# Side-chain replacements in a minibinder against a DnaD domain-containing protein

The target is a DnaD domain-containing protein from Bacillales. The site is largely helical, with adjoining loops, and faces a three-helix minibinder of 77 residues.

Target sequence: MSKNKKRYKKVSGKVIHGTTAEERFKEIHGVTIEEWNAKQEEEFIAKTGMSYDEWYIKQVNSSTPIDYLKNRNGAVSQDDVELVKDLQKLGLNDCVINVLLDYVKIVSKIGFIHSLVREMGEIWLKKNVLTIESAIAFVREEWKN

Starting binder sequence: MFEGMTPEEAVPAFANYLFKAKKAMRFIRRNGISDEAAREFKEAVREAYLDFKRLFPNLSEEYVEIVDDAFNEVQAE

The two are predicted to dock like this:
């Protein structure tokens, strides 16, 4: 099944004149990814009575970082424990740590990148990302860029 | 995470993930995070991409192009 279905790409690197994947998404689906996500949230609100942010805040506030990791990954390694401990020693509270862990976690089946989490934790501390509200706002702003 | 999804459901979800990964790479570069951490992040995104392709081997050409372009944009950061 290794038959490559990939259509001809003219050149590596700058193959396409400047159409981004987000622009291509809009061309094919007739809506931006942001509009698509807004529709999904409307359905979520209709079903649950909560916005995604309201639901997310409850999840993040209700768990220690270790429990949060266990729920997300199914298991917690000693390296995970040491990572959480190091982040707590930096001065980040548990809720902020949970948001940071989610921000770094990209795929549901792949574990955390511990070096990246540590380096981001130091940056978040320097930028005064110290509350759950500021952490959520920080992540939202980063996704705009 | 994609089990039980149709391609029409899964492609937008995975594209959204890749768009966020691209923005995370921009943050990584902007803030001088180490090359080692950046490389590990790109490897994790690559693993997710390969897993997605395995779960959805028969995507239409248009869907394949969105996913491939989004992935390559992450890797180019």
């Amino acid at each position: 099944m290794s038959k490559n279905k990939k259509r001809y790409k003219k050149v590596s690197g700058k193959v396409i004149h400047g159409t981004t994947a987000e622009e291509r998404f809009k061309e094919i689906h007739g809506v931006t990814i942001e509009e698509w996500n807004a529709k999904q949230e409307e359905e979520f609100i209709a079903k649950t009575g909560m916005s995604y942010d309201e639901w997310y805040i409850k999840q993040v506030n209700s768990s220690t970082p270790i429990d949060y990791l266990k729920n997300r990954n199914g298991a917690v390694s000693q390296d995970d424990v040491e990572l959480v401990k190091d982040l707590q020693k930096l001065g980040l509270n548990d809720c902020v740590i949970n948001v940071l862990l989610d921000y770094v976690k990209i795929v549901s089946k792949i574990g955390f990148i511990h070096s990246l989490v540590r380096e981001m934790g130091e940056i978040w501390l320097k930028k005064n990302v110290l509350t759950i509200e500021s952490a959520i706002a920080f992540v939202r702003e980063e996704w705009k860029n | 995470m994609f089990e039980g999804m149709t391609p029409e459901e899964a492609v937008p979800a995975f594209a959204n993930y890749l768009f966020k990964a691209k923005k995370a790479m921009r943050f990584i570069r902007r803030n001088g995070i180490s090359d080692e951490a950046a490389r590990e992040f790109k490897e994790a995104v690559r693993e997710a991409y390969l897993d997605f392709k395995r779960l959805f081997p028969n995507l239409s050409e248009e869907y394949v192009e969105i996913v491939d372009d989004a992935f390559n944009e992450v890797q180019a950061e």

Binder helix 1 runs across the site, from target F25 and W36, past I106 and V107, to M120, I123 and W143. The following loop and helix 2 cover target L116 and its neighbours, while helix 3 lies against target A21, R24 and I28. All structures and outcomes here are computed, not measured.

## Trial 1: A24M

Here A24M raises predicted binding. The alanine, in binder helix 1, only grazes target Y103, whereas methionine rests against Y103, V107 and M120. Binder I28 and I33 give up their contacts with target M120, and binder D69 leaves target A21, but filling this hydrophobic space with a long, flexible side chain apparently matters more. A24M is carried forward.

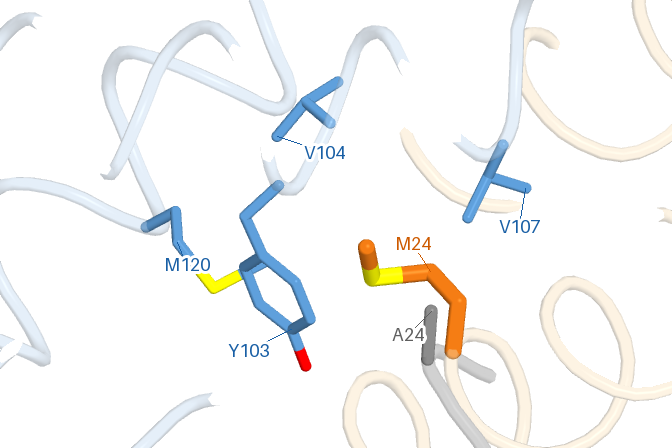
A24M is shown with the old side chain in gray, the new one in orange, and target Y103, V104, V107 and M120 in blue. Each close-up shows one of several predicted models, with close polar atoms joined by dashes; the text counts only contacts that most of the models share.

## Trial 2: Y17S/K20V

Our model suggests that Y17S/K20V hinders recognition of the target. Binder Y17 lies against target V107 and K109 and hydrogen-bonds to the V107 backbone, while serine hardly reaches that loop. Valine at binder position 20 keeps the lysine's contact with target W143 and adds I106 and V107. Helix 1 also loses contacts with target F25 and N37. Either replacement could be responsible, and neither is kept.

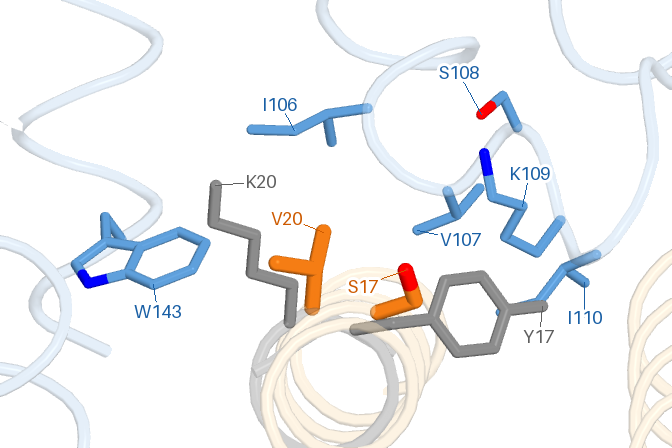
Y17S/K20V is shown with target I106, V107, K109 and W143.

## Trial 3: R30Y/E73Y

Against the best design so far, R30Y/E73Y lowers predicted affinity. Binder R30 forms a salt bridge with target E142, and binder E73 hydrogen-bonds to the backbone of target A21. Neither tyrosine finds a lasting partner. Losing polar anchors at both ends of the interface probably outweighs a new salt bridge between binder K22 and target E22, and the pair is dropped.

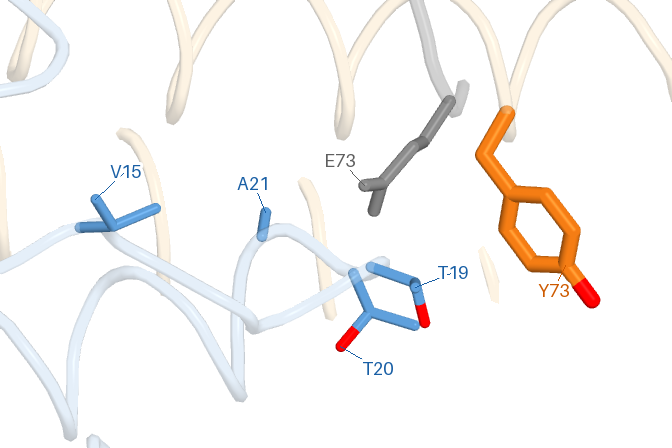
E73Y is shown with target V15, T19, T20 and A21.

## Trial 4: E40A

The binder is changed by E40A, with no net effect on computed binding. The glutamate in helix 2 touches target I113 and hydrogen-bonds to S115, while alanine only brushes I113. That hydrogen bond seems to be worth little, perhaps because water can satisfy both partners. The binder keeps E40.

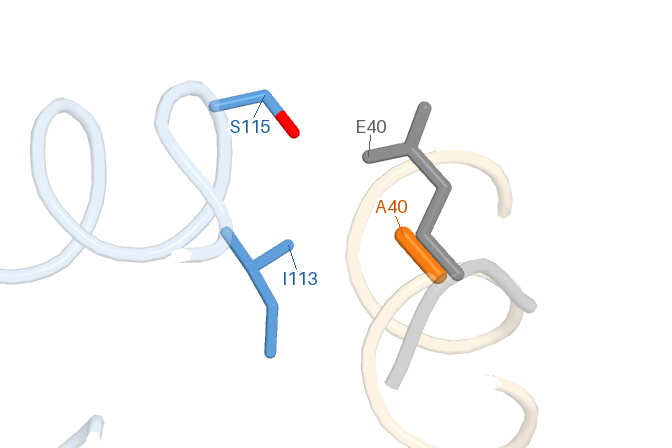
E40A is shown with target I113 and S115.

## Trial 5: E61D

Here E61D keeps predicted binding steady. The replacement shortens a helix 3 side chain while preserving its charge. Neither acid makes a persistent contact with the target, so there is little to gain or lose, and binder E61 stays.

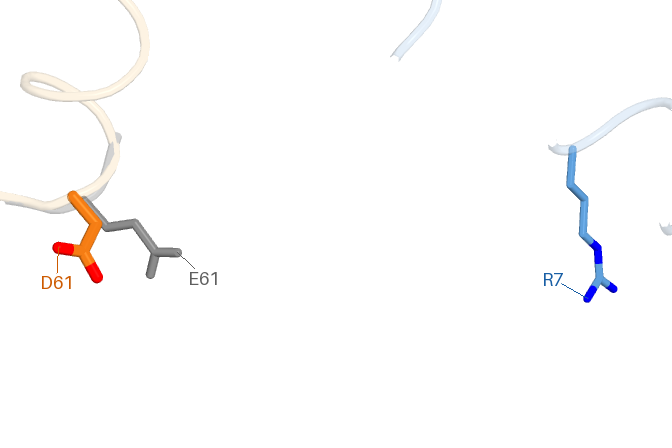
E61D is shown with target R7.

## Trial 6: P12I

The model suggests that P12I leaves recognition essentially unaffected. Binder P12, in helix 1, sits against target F25 and W36, and isoleucine keeps both while reaching H29. Elsewhere, binder K23 gains a salt bridge to target E34, and binder N16 loses its hydrogen bond to target N37. Either nonpolar side chain appears to suit this aromatic patch, and the proline remains.

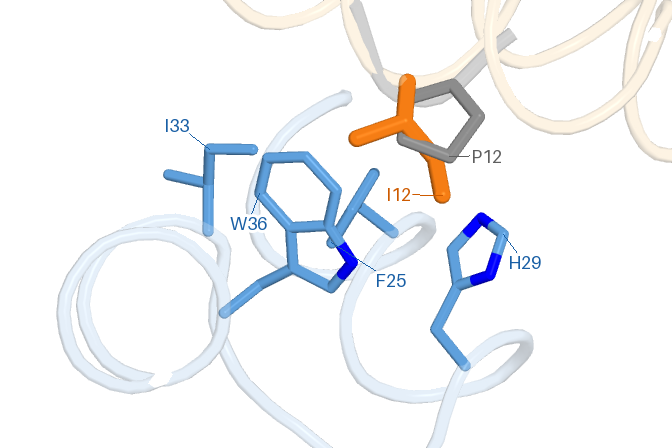
P12I is shown with target F25, H29, I33 and W36.

## Trial 7: E61R/E62D

Relative to the best design so far, E61R/E62D holds modelled affinity at baseline. Binder position 61 stays clear of the target despite the charge reversal, and aspartate at 62 meets target I28 just as glutamate does. Binder I66 picks up target F25 without evident benefit. The pair is not retained.

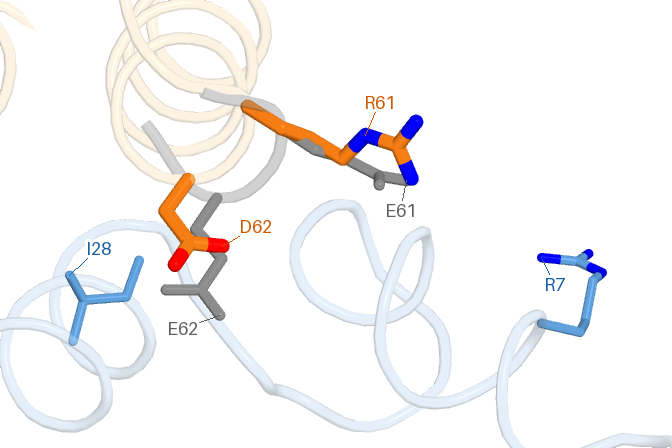
E61R/E62D is shown with target R7 and I28.

## Trial 8: A13N

The binder takes A13N, and no net change in predicted binding follows. The alanine in helix 1 only skims target W36, and asparagine has no stable partner. Binder M1 shifts from target K109 to V107, and binder R54 comes near the like-charged target K109. Position 13 looks peripheral, and it stays alanine.

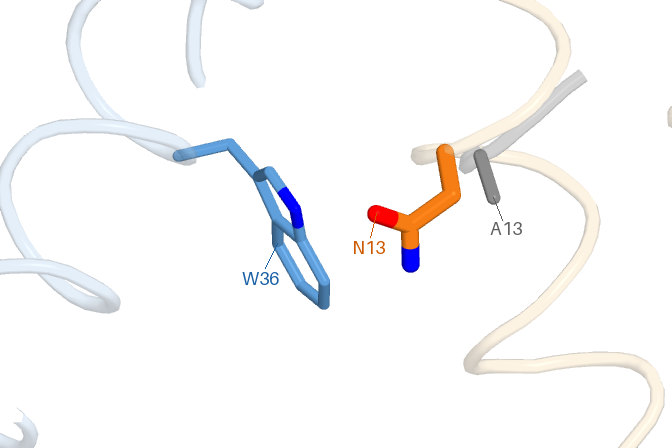
A13N is shown with target W36.

## Trial 9: N72K

Here N72K leaves computed binding about where it is. Neither asparagine nor lysine at this helix 3 position engages the target consistently, so the added charge presumably stays in solvent. The replacement is set aside.

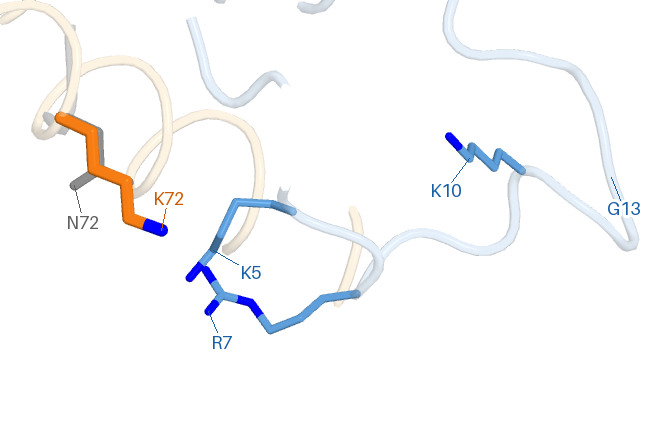
N72K is shown with target K5, R7, K10 and G13.

## Trial 10: A44I/D69Y

Our model indicates that A44I/D69Y weakens recognition. Isoleucine in binder helix 2 turns the alanine's glancing contacts with target S108 and I113 into firmer ones, and tyrosine in helix 3 sits more fully on target A21. However, binder F19 loses target F25, and binder A37 loses target S115. The added bulk may disturb how the helices seat, though the two effects cannot be separated. Both are discarded.

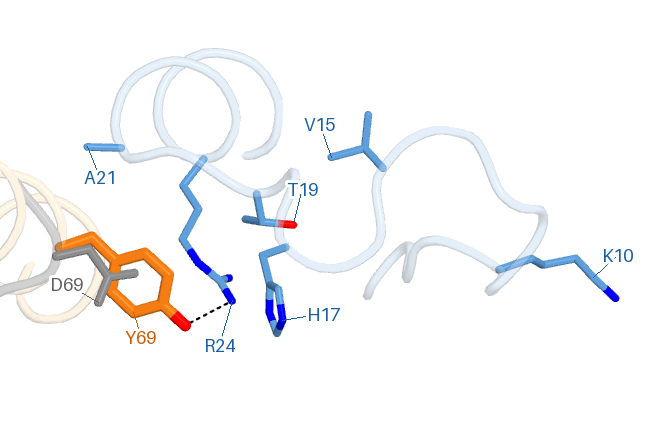
D69Y is shown with target H17, T19, A21 and R24.

## Trial 11: V64D

Compared with the best design so far, V64D keeps predicted affinity level. Neither residue at this helix 3 position holds a contact with the target. Binder M1 lets go of target K109, which suggests that this contact is dispensable. The binder retains V64.

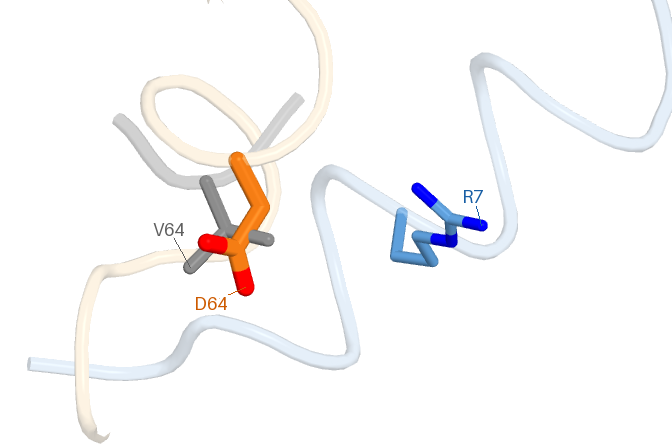
V64D is shown with target R7.

## Trial 12: F41I

The binder is changed by F41I, and predicted binding is impaired. Both side chains reach from helix 2 to target V107, I113 and L116, so the partners alone do not explain it. The losses are elsewhere: binder M24, A37 and E62 part from target M120, S115 and I28, respectively. The broad ring may support the surrounding interface better than a smaller, branched side chain does. Binder F41 stays.

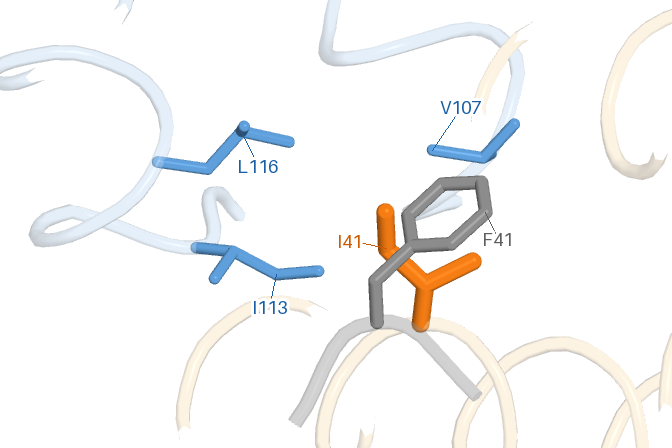
F41I is shown with target V107, I113 and L116.

## Trial 13: M1S/Y17R

Here M1S/Y17R raises predicted binding. Serine at the binder's N-terminus gives up the methionine's contact with target K109. Arginine only grazes target I106 and V107, without the tyrosine's hydrogen bond to the V107 backbone. Farther off, binder I66 gains target F25 and binder D69 gains target A21, while binder A15 loses target F25.

The local contacts do not account for the gain. Helix 3 may seat better, but neither replacement can be credited alone. Both are carried forward with A24M.

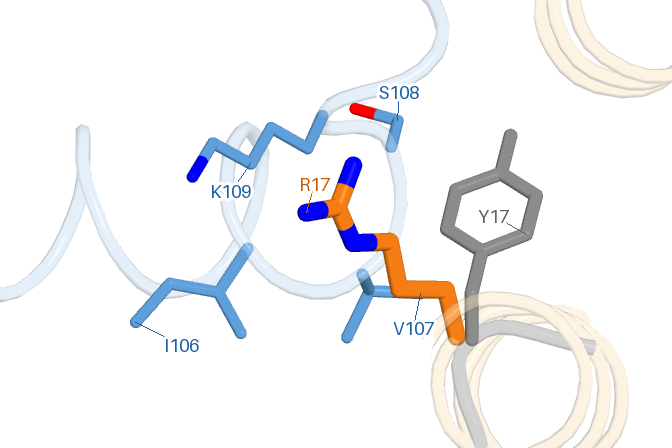
Y17R is shown with target I106, V107, S108 and K109.

## Trial 14: I66L

The model suggests that I66L enhances recognition. Isoleucine in helix 3 lies against target R24, F25 and I28, and leucine keeps these and adds A21. Binder A15, N16 and M24 also pick up target F25, W36 and I106, respectively. The two side chains are isomers, so shape is the likely cause: leucine branches farther from the backbone and generally suits a helix better. I66L joins the best design so far.

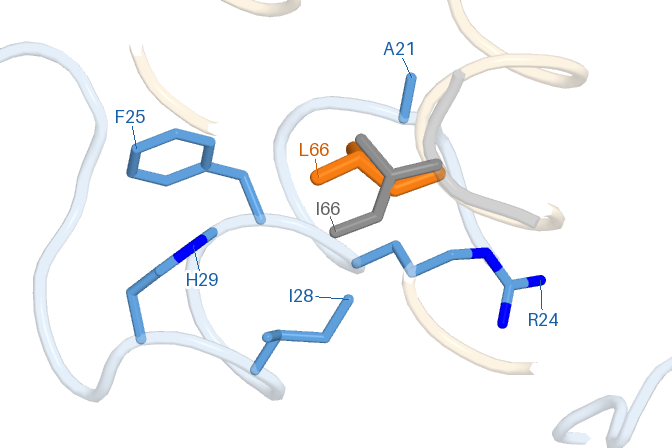
I66L is shown with target A21, R24, F25, I28 and H29.

## Trial 15: A44Q/A48F

With the best design so far as the baseline, A44Q/A48F leaves expected affinity about the same. In helix 2, glutamine makes a fuller contact with target I113, and phenylalanine meets target V107, which the alanine already reaches. Binder M24 loses target I106. The extra volume seems tolerated but unproductive, and both alanines remain.

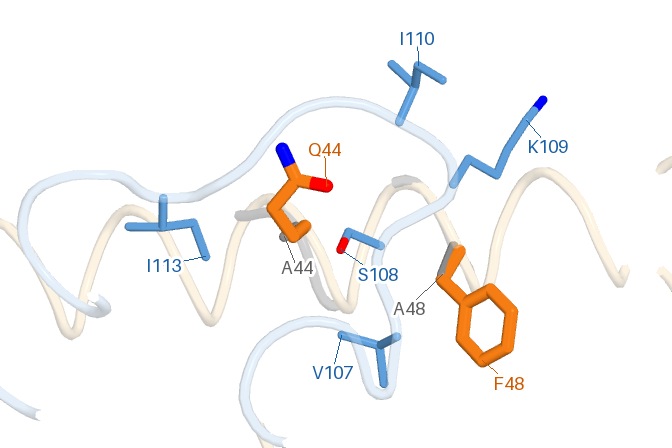
A44Q/A48F is shown with target V107, S108, K109, I110 and I113.

## Trial 16: K20Y/K23N

The binder takes K20Y/K23N, and a large loss of predicted binding follows. Tyrosine keeps the contacts of binder K20 with target I106 and W143, and adds packing and a backbone hydrogen bond at target Y103. Asparagine still touches target W143, but lacks the hydrogen bond of binder K23 to that residue's backbone and its reach to target N145. Binder M24 and V45 also lose target I106 and V107.

The shorter side chain may release the target's C-terminal end, or the ring may crowd its neighbours, and this trial cannot distinguish the two. Both lysines stay.

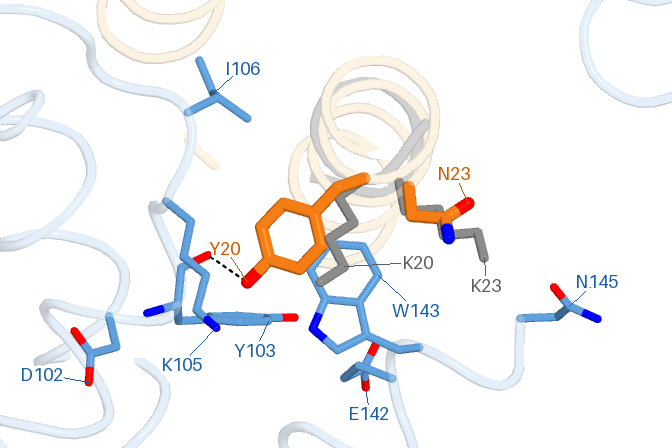
K20Y/K23N is shown with target Y103, I106, W143 and N145.

## Trial 17: P12A

Here P12A lowers computed binding. Proline now touches target F25, H29 and W36, whereas alanine misses H29, and binder N16 loses target W36. New contacts elsewhere, including a salt bridge from binder D51 to target K109, do not compensate. Since isoleucine is tolerated in trial 6, the patch probably needs nonpolar bulk more than the proline ring itself. Binder P12 is kept.

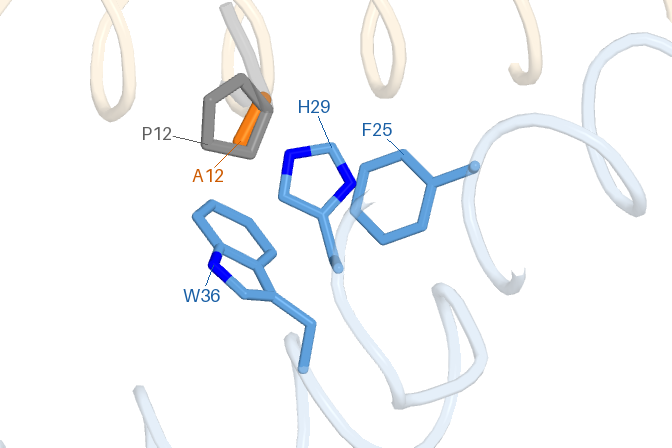
P12A is shown with target F25, H29 and W36.

## Trial 18: E61Q

Our model suggests that E61Q has no appreciable effect on recognition. In this background the glutamate touches target K3, and glutamine does not. As with aspartate and arginine earlier, charge at binder position 61 seems to matter little. The replacement is not adopted.

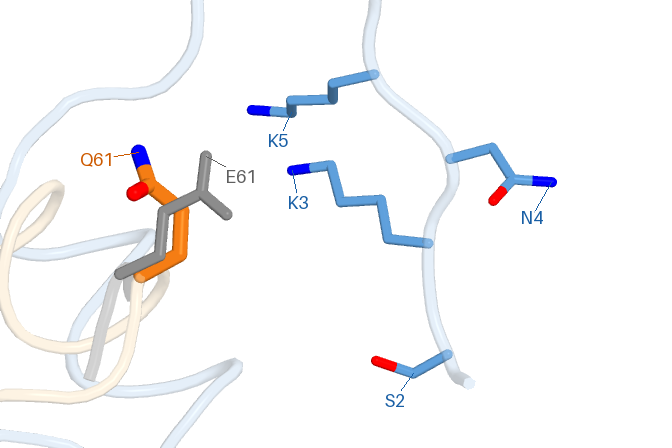
E61Q is shown with target S2, K3, N4 and K5.

## Trial 19: S34H

Against the best design so far, S34H keeps predicted affinity at baseline. Binder S34, in the loop after helix 1, hydrogen-bonds to target E119 through both backbone and side chain. Histidine keeps only the backbone bond, while binder I33 and F41 gain target M120 and I106. The backbone bond may suffice, or the new packing may offset the loss. The serine stays.

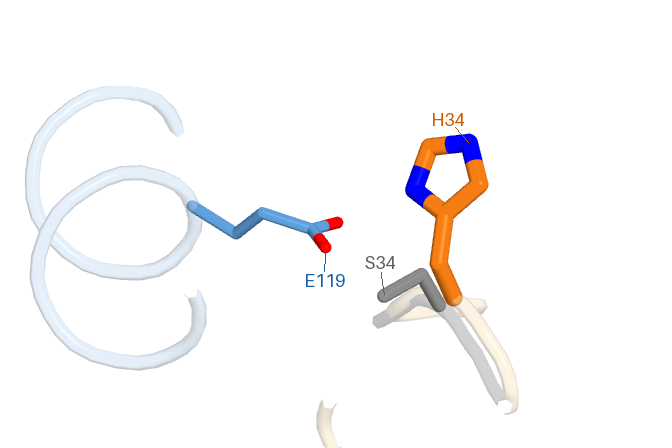
S34H is shown with target E119.

## The final design: M1S/Y17R/A24M/I66L

The best design overall comes from trial 14. Its predicted binding is far better than that of the starting design, and its interface is modelled with confidence.

Final binder sequence: SFEGMTPEEAVPAFANRLFKAKKMMRFIRRNGISDEAAREFKEAVREAYLDFKRLFPNLSEEYVELVDDAFNEVQAE

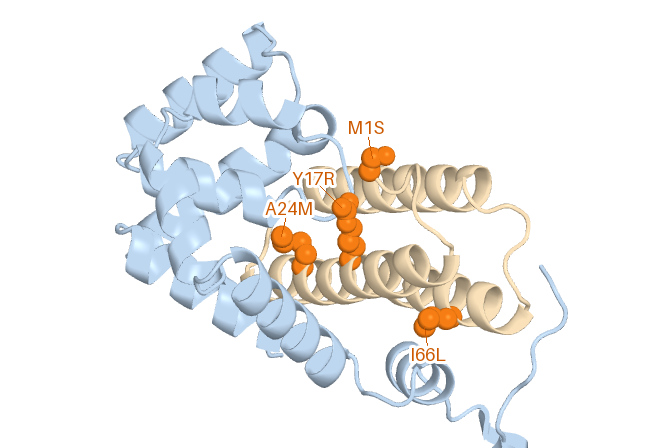
The final complex is shown with the target in pale blue, the binder in pale orange, and the side chains of M1S/Y17R/A24M/I66L as orange spheres.

## What this target wants from a binder

The predictions favor well-fitted hydrophobic side chains. The clearest cases are methionine at binder position 24, against target Y103, I106 and M120, and leucine at 66, against target A21, R24, F25 and I28. They also favor phenylalanine over isoleucine at 41, beside target L116, and a proline or isoleucine at 12, on target F25, H29 and W36. Binder F19, F27, I28 and I33 supply further nonpolar contacts, though no trial tests them.

Around this core, the predictions favor keeping the long, charged side chains of binder K20 and K23 at target W143, binder R30 at target E142, and binder E73 at target A21. That evidence comes from paired replacements, as does the preference for binder S1 with R17. Binder positions 13, 34, 40, 61, 62, 64 and 72 tolerate the replacements tried.

The changes to avoid are shrinking binder position 12 or 41, stripping those charged pairs, and combining Y17S with K20V or A44I with D69Y. Added bulk alone is not enough: a new contact tends to help predicted binding only when the rest of the interface stays well seated.